# A nanobody against an actinomycete helix-turn-helix protein

The starting design was a nanobody (VHH) set against a DNA-binding helix-turn-helix protein from Actinomycetes, where it covered a short loop and parts of the nearby helices. The structures and binding effects described here may be plausible, but all were computed and none measured.

Target sequence: MSDTSEFEDRSSDWKTGTWPQKLWREAVGETIREARTERGDRLTDVAERAGVSTQYLSEIERGLKDPSSEVLHAVSGALDLTTREVTRRSSELIECATARLEVFLAA

Starting nanobody: EVQLVESGGGVVQPGGSLRLSCVASRISFDIIFMAWYRQTPGNQRDWLATIFSDGSTQYADSVKGRFTVSRDNAKNTVYLQMNSLRPEDTALYYCRDNIHDYWGQGTLVTVSS

A model of the two together, with the target as the first chain:
């Protein structure tokens, strides 16, 4: 006896990670991908220098995996960046999204 | 500072097995993120396998199913078990501390009939 739609898509929680609610791992992944493309490096080259599989690095860049602090350190080093600089850039991506939302909502 | 010493290399026939060891000195930090690489003359170092602090592992496609990385934290030692060795596995094998970017001196593995 179902009085409501019993088939709700529980995967609809995709709202997490949408703008302006970008997840930290998504900001970190975007930062890593941008740094890699700025250098002209291939995904395979960065993964090899970091000591991780190419598939794992791809998942990190797409925000599908949270890198551990040790992995983040190694990937940052493979891009000639400190973890501090990756964190700073990732924080800026979050802040820019927040600033846009605040301006939009104030209208 | 970390000093890494590889050992266990040698000459083996195709299809054979070897186990390499990498001992880390200066136990003031744990072995947490260690990898194995190999290098042939005239080529850059190729990543082979990694063991993370939680014990999980990753492997290059070229060695999956043949090589196994493991660790013994009480001995500050990382191992690479190499099975079903082929002539193309002939190389100088290095361990690396991926956090601090320290490399060992390498141990030579020769696979020849």
């Amino acid at each position: 006896m179902s009085d409501t739609s019993e088939f709700e898509d529980r995967s609809s929680d995709w709202k997490t990670g949408t703008w302006p609610q970008k997840l930290w791992r998504e900001a970190v992944g975007e930062t890593i991908r941008e740094a890699r493309t700025e250098r002209g490096d291939r995904l395979t080259d960065v993964a090899e220098r970091a000591g991780v599989s190419t598939q794992y690095l791809s998942e990190i860049e797409r925000g599908l995996k949270d890198p551990s602090s040790e992995v983040l350190h190694a990937v940052s080093g493979a891009l000639d960046l400190t973890t501090r600089e990756v964190t700073r850039r990732s924080s800026e991506l979050i802040e820019c999204a927040t600033a846009r939302l605040e301006v939009f909502l104030a209208a | 500072e970390v000093q890494l010493v590889e050992s266990g290399g040698g000459v083996v026939q195709p299809g054979g097995s070897l186990r390499l060891s990498c001992v880390a000195s200066r136990i003031s930090f744990d072995i947490i993120f260690m990898a194995w690489y190999r290098q042939t003359p005239g080529n850059q170092r190729d990543w082979l396998a990694t063991i993370f602090s939680d014990g999980s592992t990753q492997y290059a496609d070229s060695v999956k199913g043949r090589f196994t990385v493991s660790r013994d934290n009480a001995k500050n030692t990382v191992y690479l078990q190499m099975n079903s060795l082929r002539p193309e596995d002939t190389a100088l094998y290095y361990c690396r501390d991926n956090i601090h970017d320290y490399w060992g001196q390498g141990t030579l593995v020769t696979v020849s009939s």

Residues are numbered sequentially along each chain, without an antibody numbering scheme. The binder's Y37, T50, Q58, R96 and N98 made hydrogen bonds to the target backbone at E48, G51, S53, R49 and A50, respectively. Framework residue W47 lay along the same stretch, and the binder's D46 sat near the like-charged target E48. The binder's F33, F52, S53 and I99 met the target helix carrying E70, V71, H73 and A74. Each candidate was made from the incumbent, the best design at that point, and compared with it.

## Hydrogen bonds from CDR2 and CDR3

The first candidate, S53->A in CDR2, came out far behind in the prediction. The binder's serine had been hydrogen-bonded to target E70, with a backbone bond also joining the two residues. Alanine has no hydroxyl to offer a carboxylate, and the variant could not be placed reliably on the target, suggesting that a polar partner for E70 mattered here.

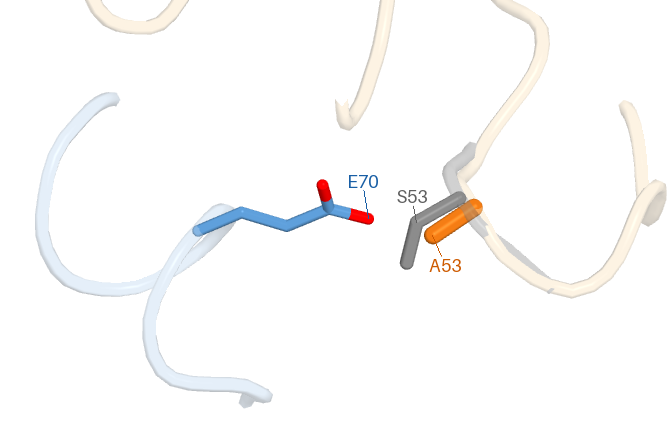
S53->A overlaid on the earlier pose beside target E70, with the old side chain gray, the new one orange and the target's residues blue. Each close-up shows one of several predicted models, with close polar atoms joined by dashes; a bond that most other predictions lack is treated as absent in the text.

R96->Y in CDR3 was computed to be unfavorable. Arginine had made a hydrogen bond to the backbone of target R49, whereas tyrosine kept no consistent contact with the target. A long, flexible side chain tipped with donors probably reached that backbone more easily than a rigid ring could.

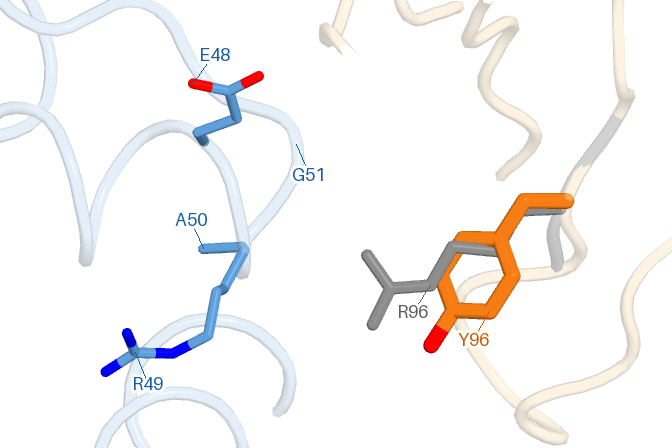
R96->Y with target E48, R49, A50 and G51.

Replacing the CDR2 threonine, T50->I, brought a large predicted loss. The threonine had been hydrogen-bonded to the backbone of target G51, and with isoleucine the binding arrangement became uncertain. Both side chains are branched, but isoleucine is larger and lacks the hydroxyl, so it may have crowded the loop while leaving a backbone group unpaired.

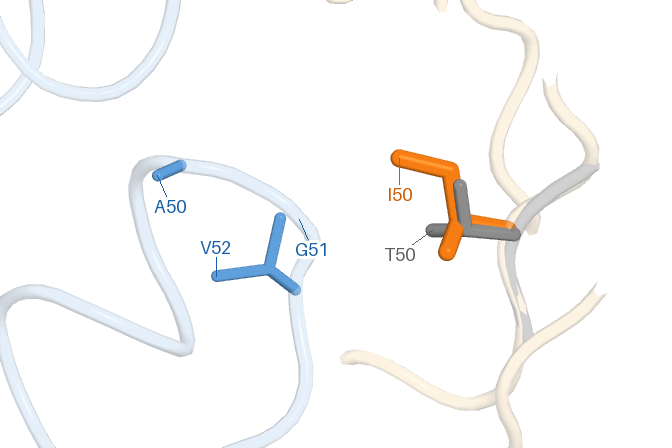
T50->I overlaid on the earlier pose, next to target A50, G51 and V52.

N98->Q in CDR3 ranked far worse. Asparagine had formed a hydrogen bond with the backbone of target A50. Glutamine carries the same amide one carbon farther out, yet it yielded no dependable model of the complex, which suggested that the position of the amide mattered.

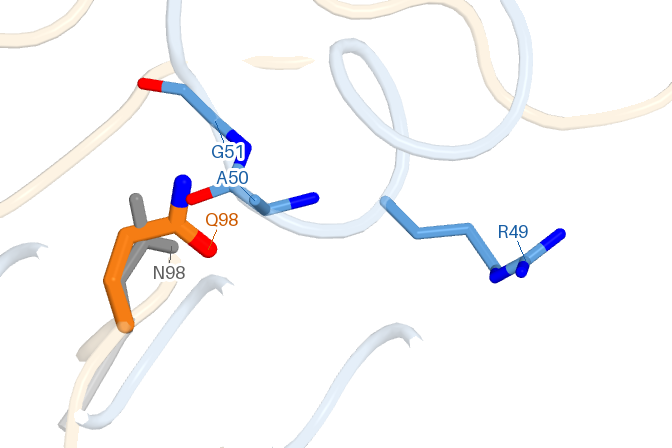
N98->Q superimposed on the earlier pose, with target R49, A50 and G51.

## The CDR2 aromatic and the CDR3 loop

F52->V in CDR2 was predicted to destabilize the complex. The phenylalanine had rested against target V52 and V71, a good nonpolar match, while the smaller valine touched target E70 instead. The binder's I32 gained contact with target E70 and its Q58 with target V52, but the backbone hydrogen bonds from binder S53 to target E70 and from binder I99 to target H73 disappeared. The ring apparently helped hold the surrounding contacts in place.

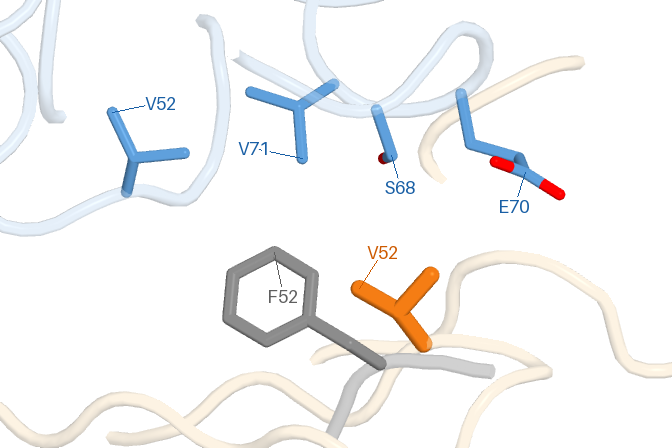
The binder's F52->V among target V52, S68, E70 and V71.

With N98->E, the candidate fell far behind in the prediction. The hydrogen bond to the backbone of target A50 had come from a neutral amide, and the glutamate version found no convincing way to sit on the target. A carboxylate cannot donate to a backbone carbonyl, and its charge and extra length may both have been unwelcome.

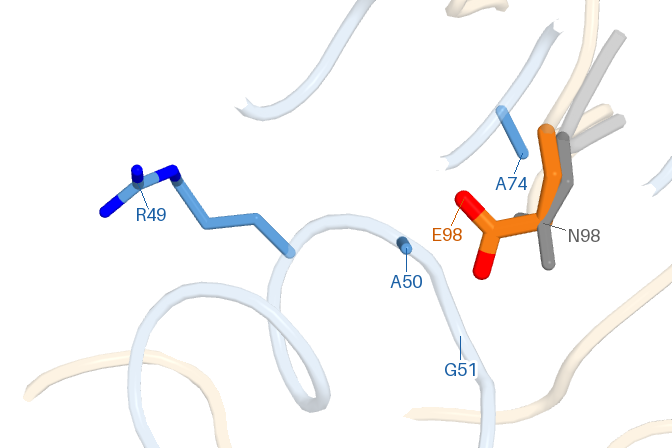
N98->E overlaid on the earlier pose near target R49, A50, G51 and A74.

N98->A was also computed to be strongly unfavorable. Alanine removed the amide that had bonded to target A50, and the placement of the binder was again unresolved. Since a methyl group is unlikely to crowd anything, the asparagine seemed to make a positive contribution of its own.

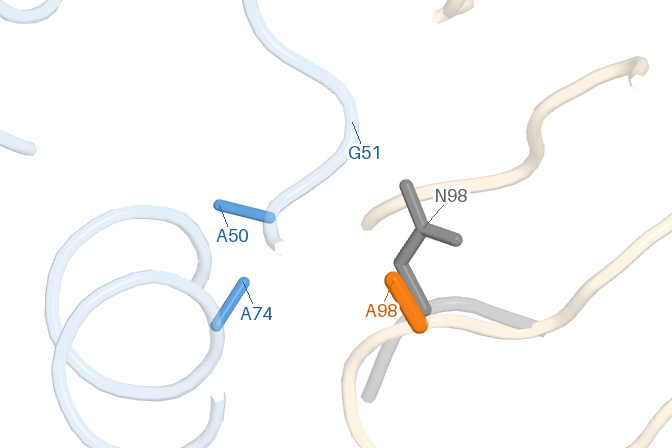
N98->A set on the earlier pose, with target A50, G51 and A74.

At the next CDR3 position, I99->L ranked better and became the incumbent. Isoleucine had leaned on target E70 and H73 and made a backbone hydrogen bond to H73. Leucine kept that bond and the contact with E70, but no longer nestled against H73. The contacts did not explain the predicted gain, although moving the branch away from the backbone may have eased the loop's fit.

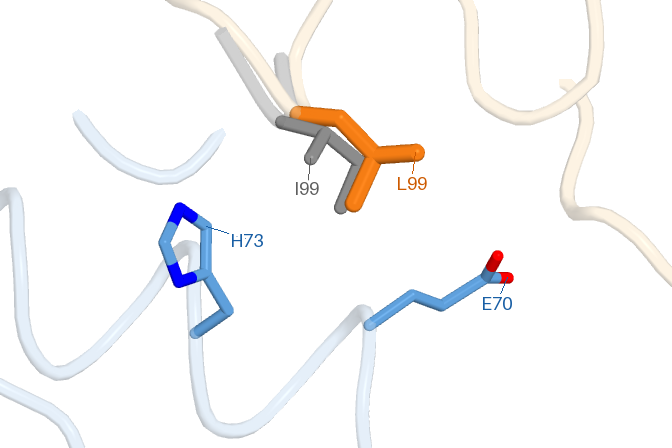
I99->L beside target E70 and H73.

N98->Y, made with L99 in place, was predicted to destabilize the complex severely. A bulky ring took the place of the small amide that had bonded to the backbone of target A50, and no reliable arrangement emerged. Together with the glutamine, glutamate and alanine results, this pointed to a need for both asparagine's size and its hydrogen-bonding pattern.

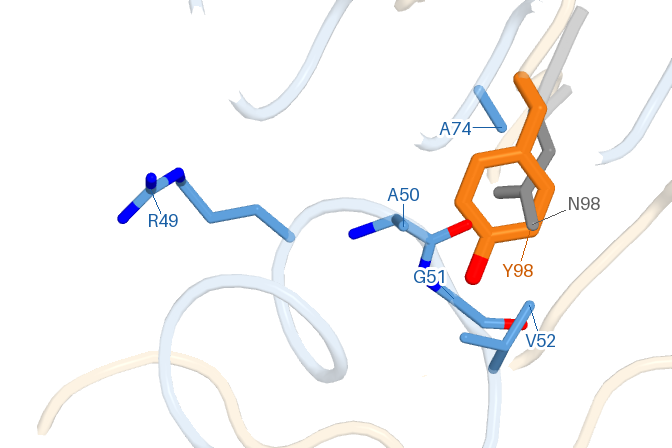
N98->Y overlaid on the earlier pose among target R49, A50, G51, V52 and A74.

## Side chains facing the target's E70 helix

F33->I in CDR1 produced a large predicted loss. In the incumbent, the ring lay across target E70, V71 and A74, while the isoleucine variant had no well-defined position on the target. Isoleucine is hydrophobic too, so the broad, flat shape of phenylalanine was probably what suited this helix surface.

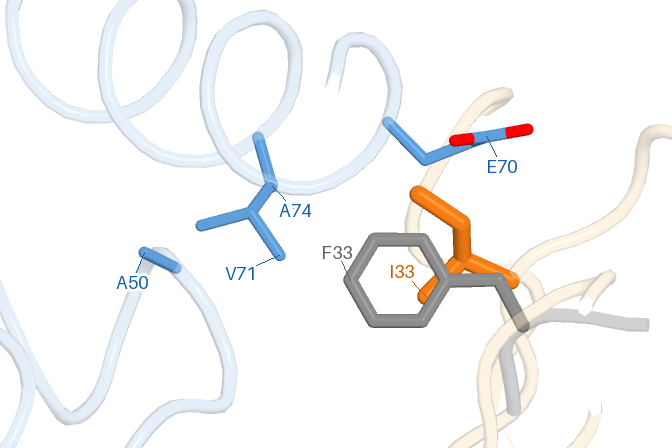
F33->I with target A50, E70, V71 and A74.

The CDR2 replacement F52->Y ranked far worse. Phenylalanine had been in contact with target V52 and V71, and adding a hydroxyl left the model of the complex in doubt. These valine side chains offer no hydrogen-bonding partner, so the hydroxyl may have been buried unpaired or simply lacked room. Taken with the valine candidate, this suggested that the site suited a large but wholly nonpolar group.

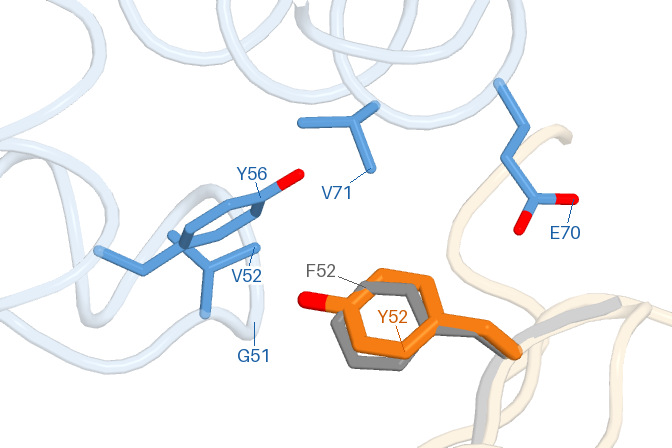
F52->Y overlaid on the earlier pose, with target G51, V52, Y56, E70 and V71.

S53->R in CDR2 came out ahead in the prediction and joined L99 in the new incumbent. The serine's hydrogen bonds with target E70 gave way to a salt bridge, pairing a positive side chain with the acidic residue. Elsewhere, binder F33 gained contact with target V52, binder Q58 added a hydrogen bond to target S53, and binder N98 bonded to the backbone of target G51. The backbone bond between binder L99 and target H73 was lost. The charge pair was a likely source of the gain, though these adjustments may have shared in it.

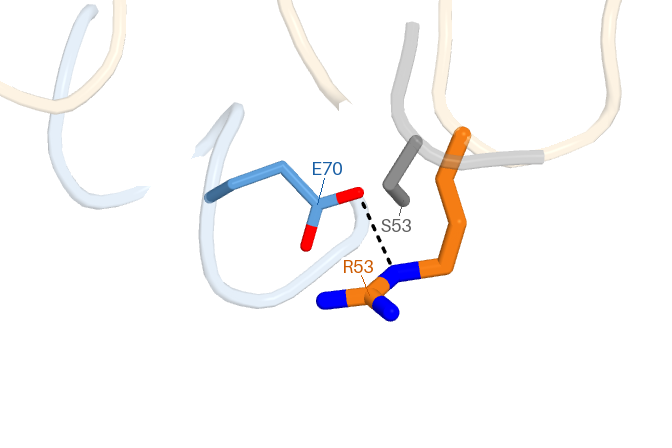
The binder's S53->R facing target E70.

F33->I, tried again with R53 present, was computed to be very unfavorable. By then the ring touched target V52 as well as E70, V71 and A74, spanning loop and helix. Isoleucine once more left the binder without a trustworthy placement, so the salt bridge evidently could not make up for losing the ring.

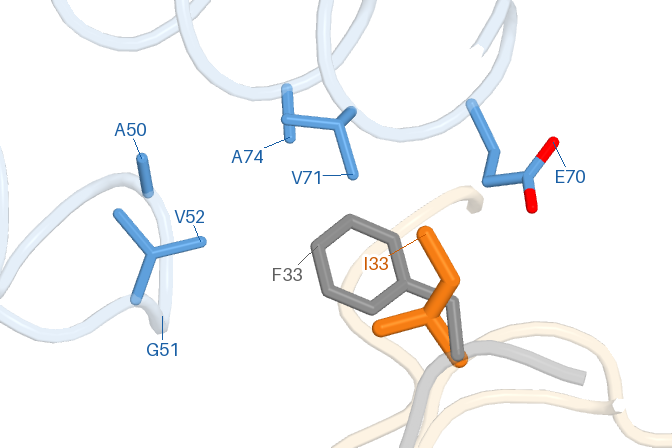
F33->I overlaid on the earlier pose among target A50, G51, V52, E70, V71 and A74.

R53->I put the candidate far behind in the prediction. It exchanged the salt-bridge partner of target E70 for a hydrocarbon side chain, and no secure binding geometry was found. Like alanine earlier, isoleucine had nothing with which to satisfy the carboxylate.

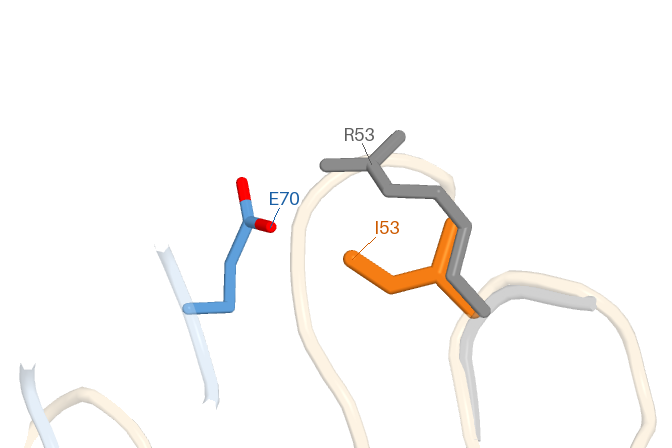
R53->I next to target E70.

For R53->H, the predicted loss was large as well. Arginine's salt bridge to target E70 was given up, and the complex could not be modelled with any certainty. Histidine can form hydrogen bonds, but it is mostly uncharged at neutral pH and its ring is rigid. Polarity alone therefore seemed insufficient, with serine's small hydroxyl and arginine's flexible, charged tip presumably better placed to meet E70.

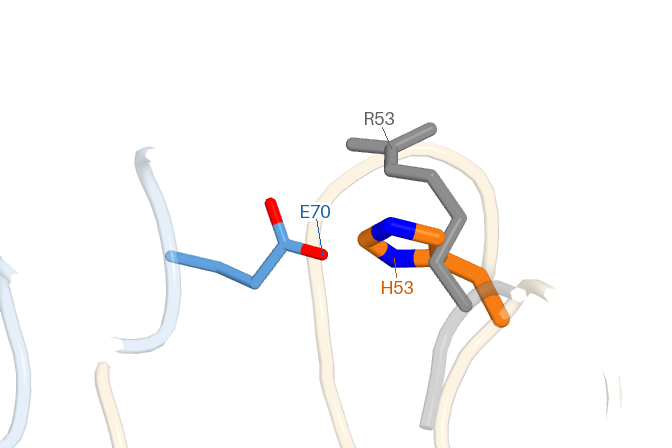
R53->H superimposed on the earlier pose beside target E70.

## CDR2 beside the target's S53 and Y56

Q58->N ranked worse than the incumbent. Glutamine had made hydrogen bonds to the backbone and side chain of target S53 and lain against both S53 and Y56. The shorter asparagine kept the interactions with S53 but no longer reached Y56, which suggested that touching the tyrosine was worth the extra carbon.

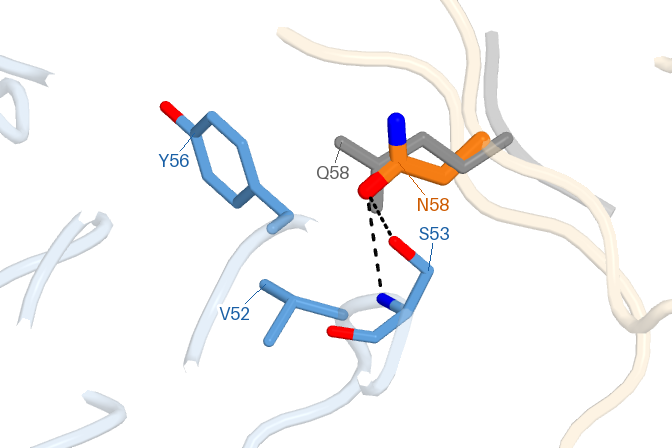
Q58->N with target V52, S53 and Y56.

Q58->S was predicted to destabilize the complex greatly. In place of glutamine's contacts with target S53 and Y56, there was no clear binding mode to inspect. Serine is shorter still and lacks the amide, so it probably could neither reach the tyrosine nor reproduce the hydrogen bonds.

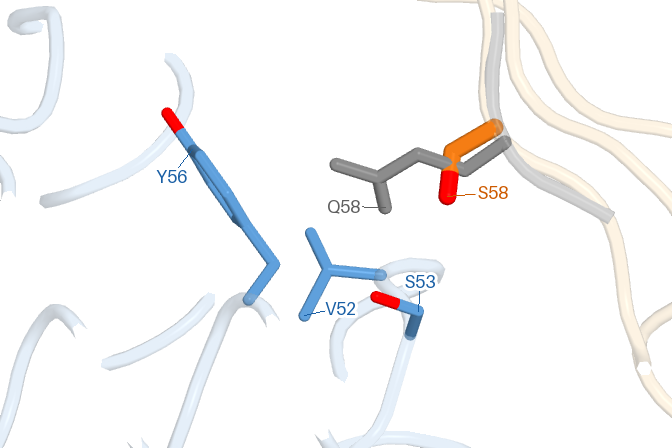
Q58->S overlaid on the earlier pose near target V52, S53 and Y56.

## The interface as a whole

The best design overall carried I99->L and S53->R. It ranked far better than the starting design in the prediction, and its interface was modelled with confidence.

Final nanobody: EVQLVESGGGVVQPGGSLRLSCVASRISFDIIFMAWYRQTPGNQRDWLATIFRDGSTQYADSVKGRFTVSRDNAKNTVYLQMNSLRPEDTALYYCRDNLHDYWGQGTLVTVSS

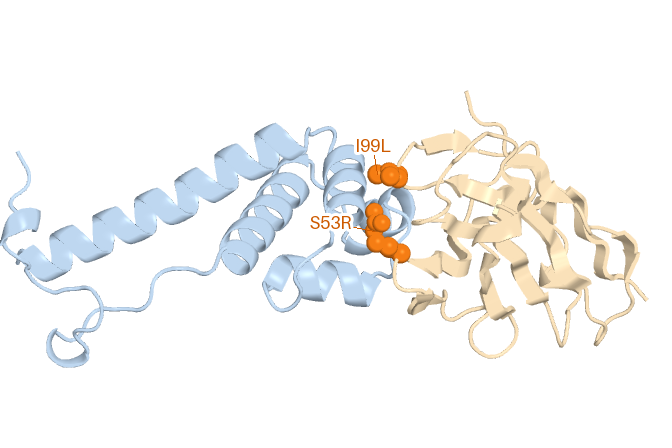
The whole final complex, with the target pale blue, the binder pale orange and the side chains that differ from the start shown as orange spheres.

The predictions favored a binder that paired polar side chains with the target backbone from R49 to S53: arginine at binder position 96, threonine at 50, asparagine at 98 and glutamine at 58, the last being long enough to touch target Y56 too. They favored phenylalanine at binder positions 33 and 52 to cover the nonpolar surface around target V52 and V71. Target E70 was best served by arginine at binder position 53, with leucine preferred to isoleucine nearby at 99. The framework contacts from Y37 and W47 persisted, as did the like-charge pairing of binder D46 with target E48, but none of these was tested.

The changes the predictions argued against were shrinking either phenylalanine, adding a hydroxyl at binder position 52, putting alanine, isoleucine or histidine at 53, and altering the length or chemistry of the side chains that bonded to the target backbone. Even near matches, such as glutamine for asparagine at 98 or the reverse at 58, were computed to be unfavorable.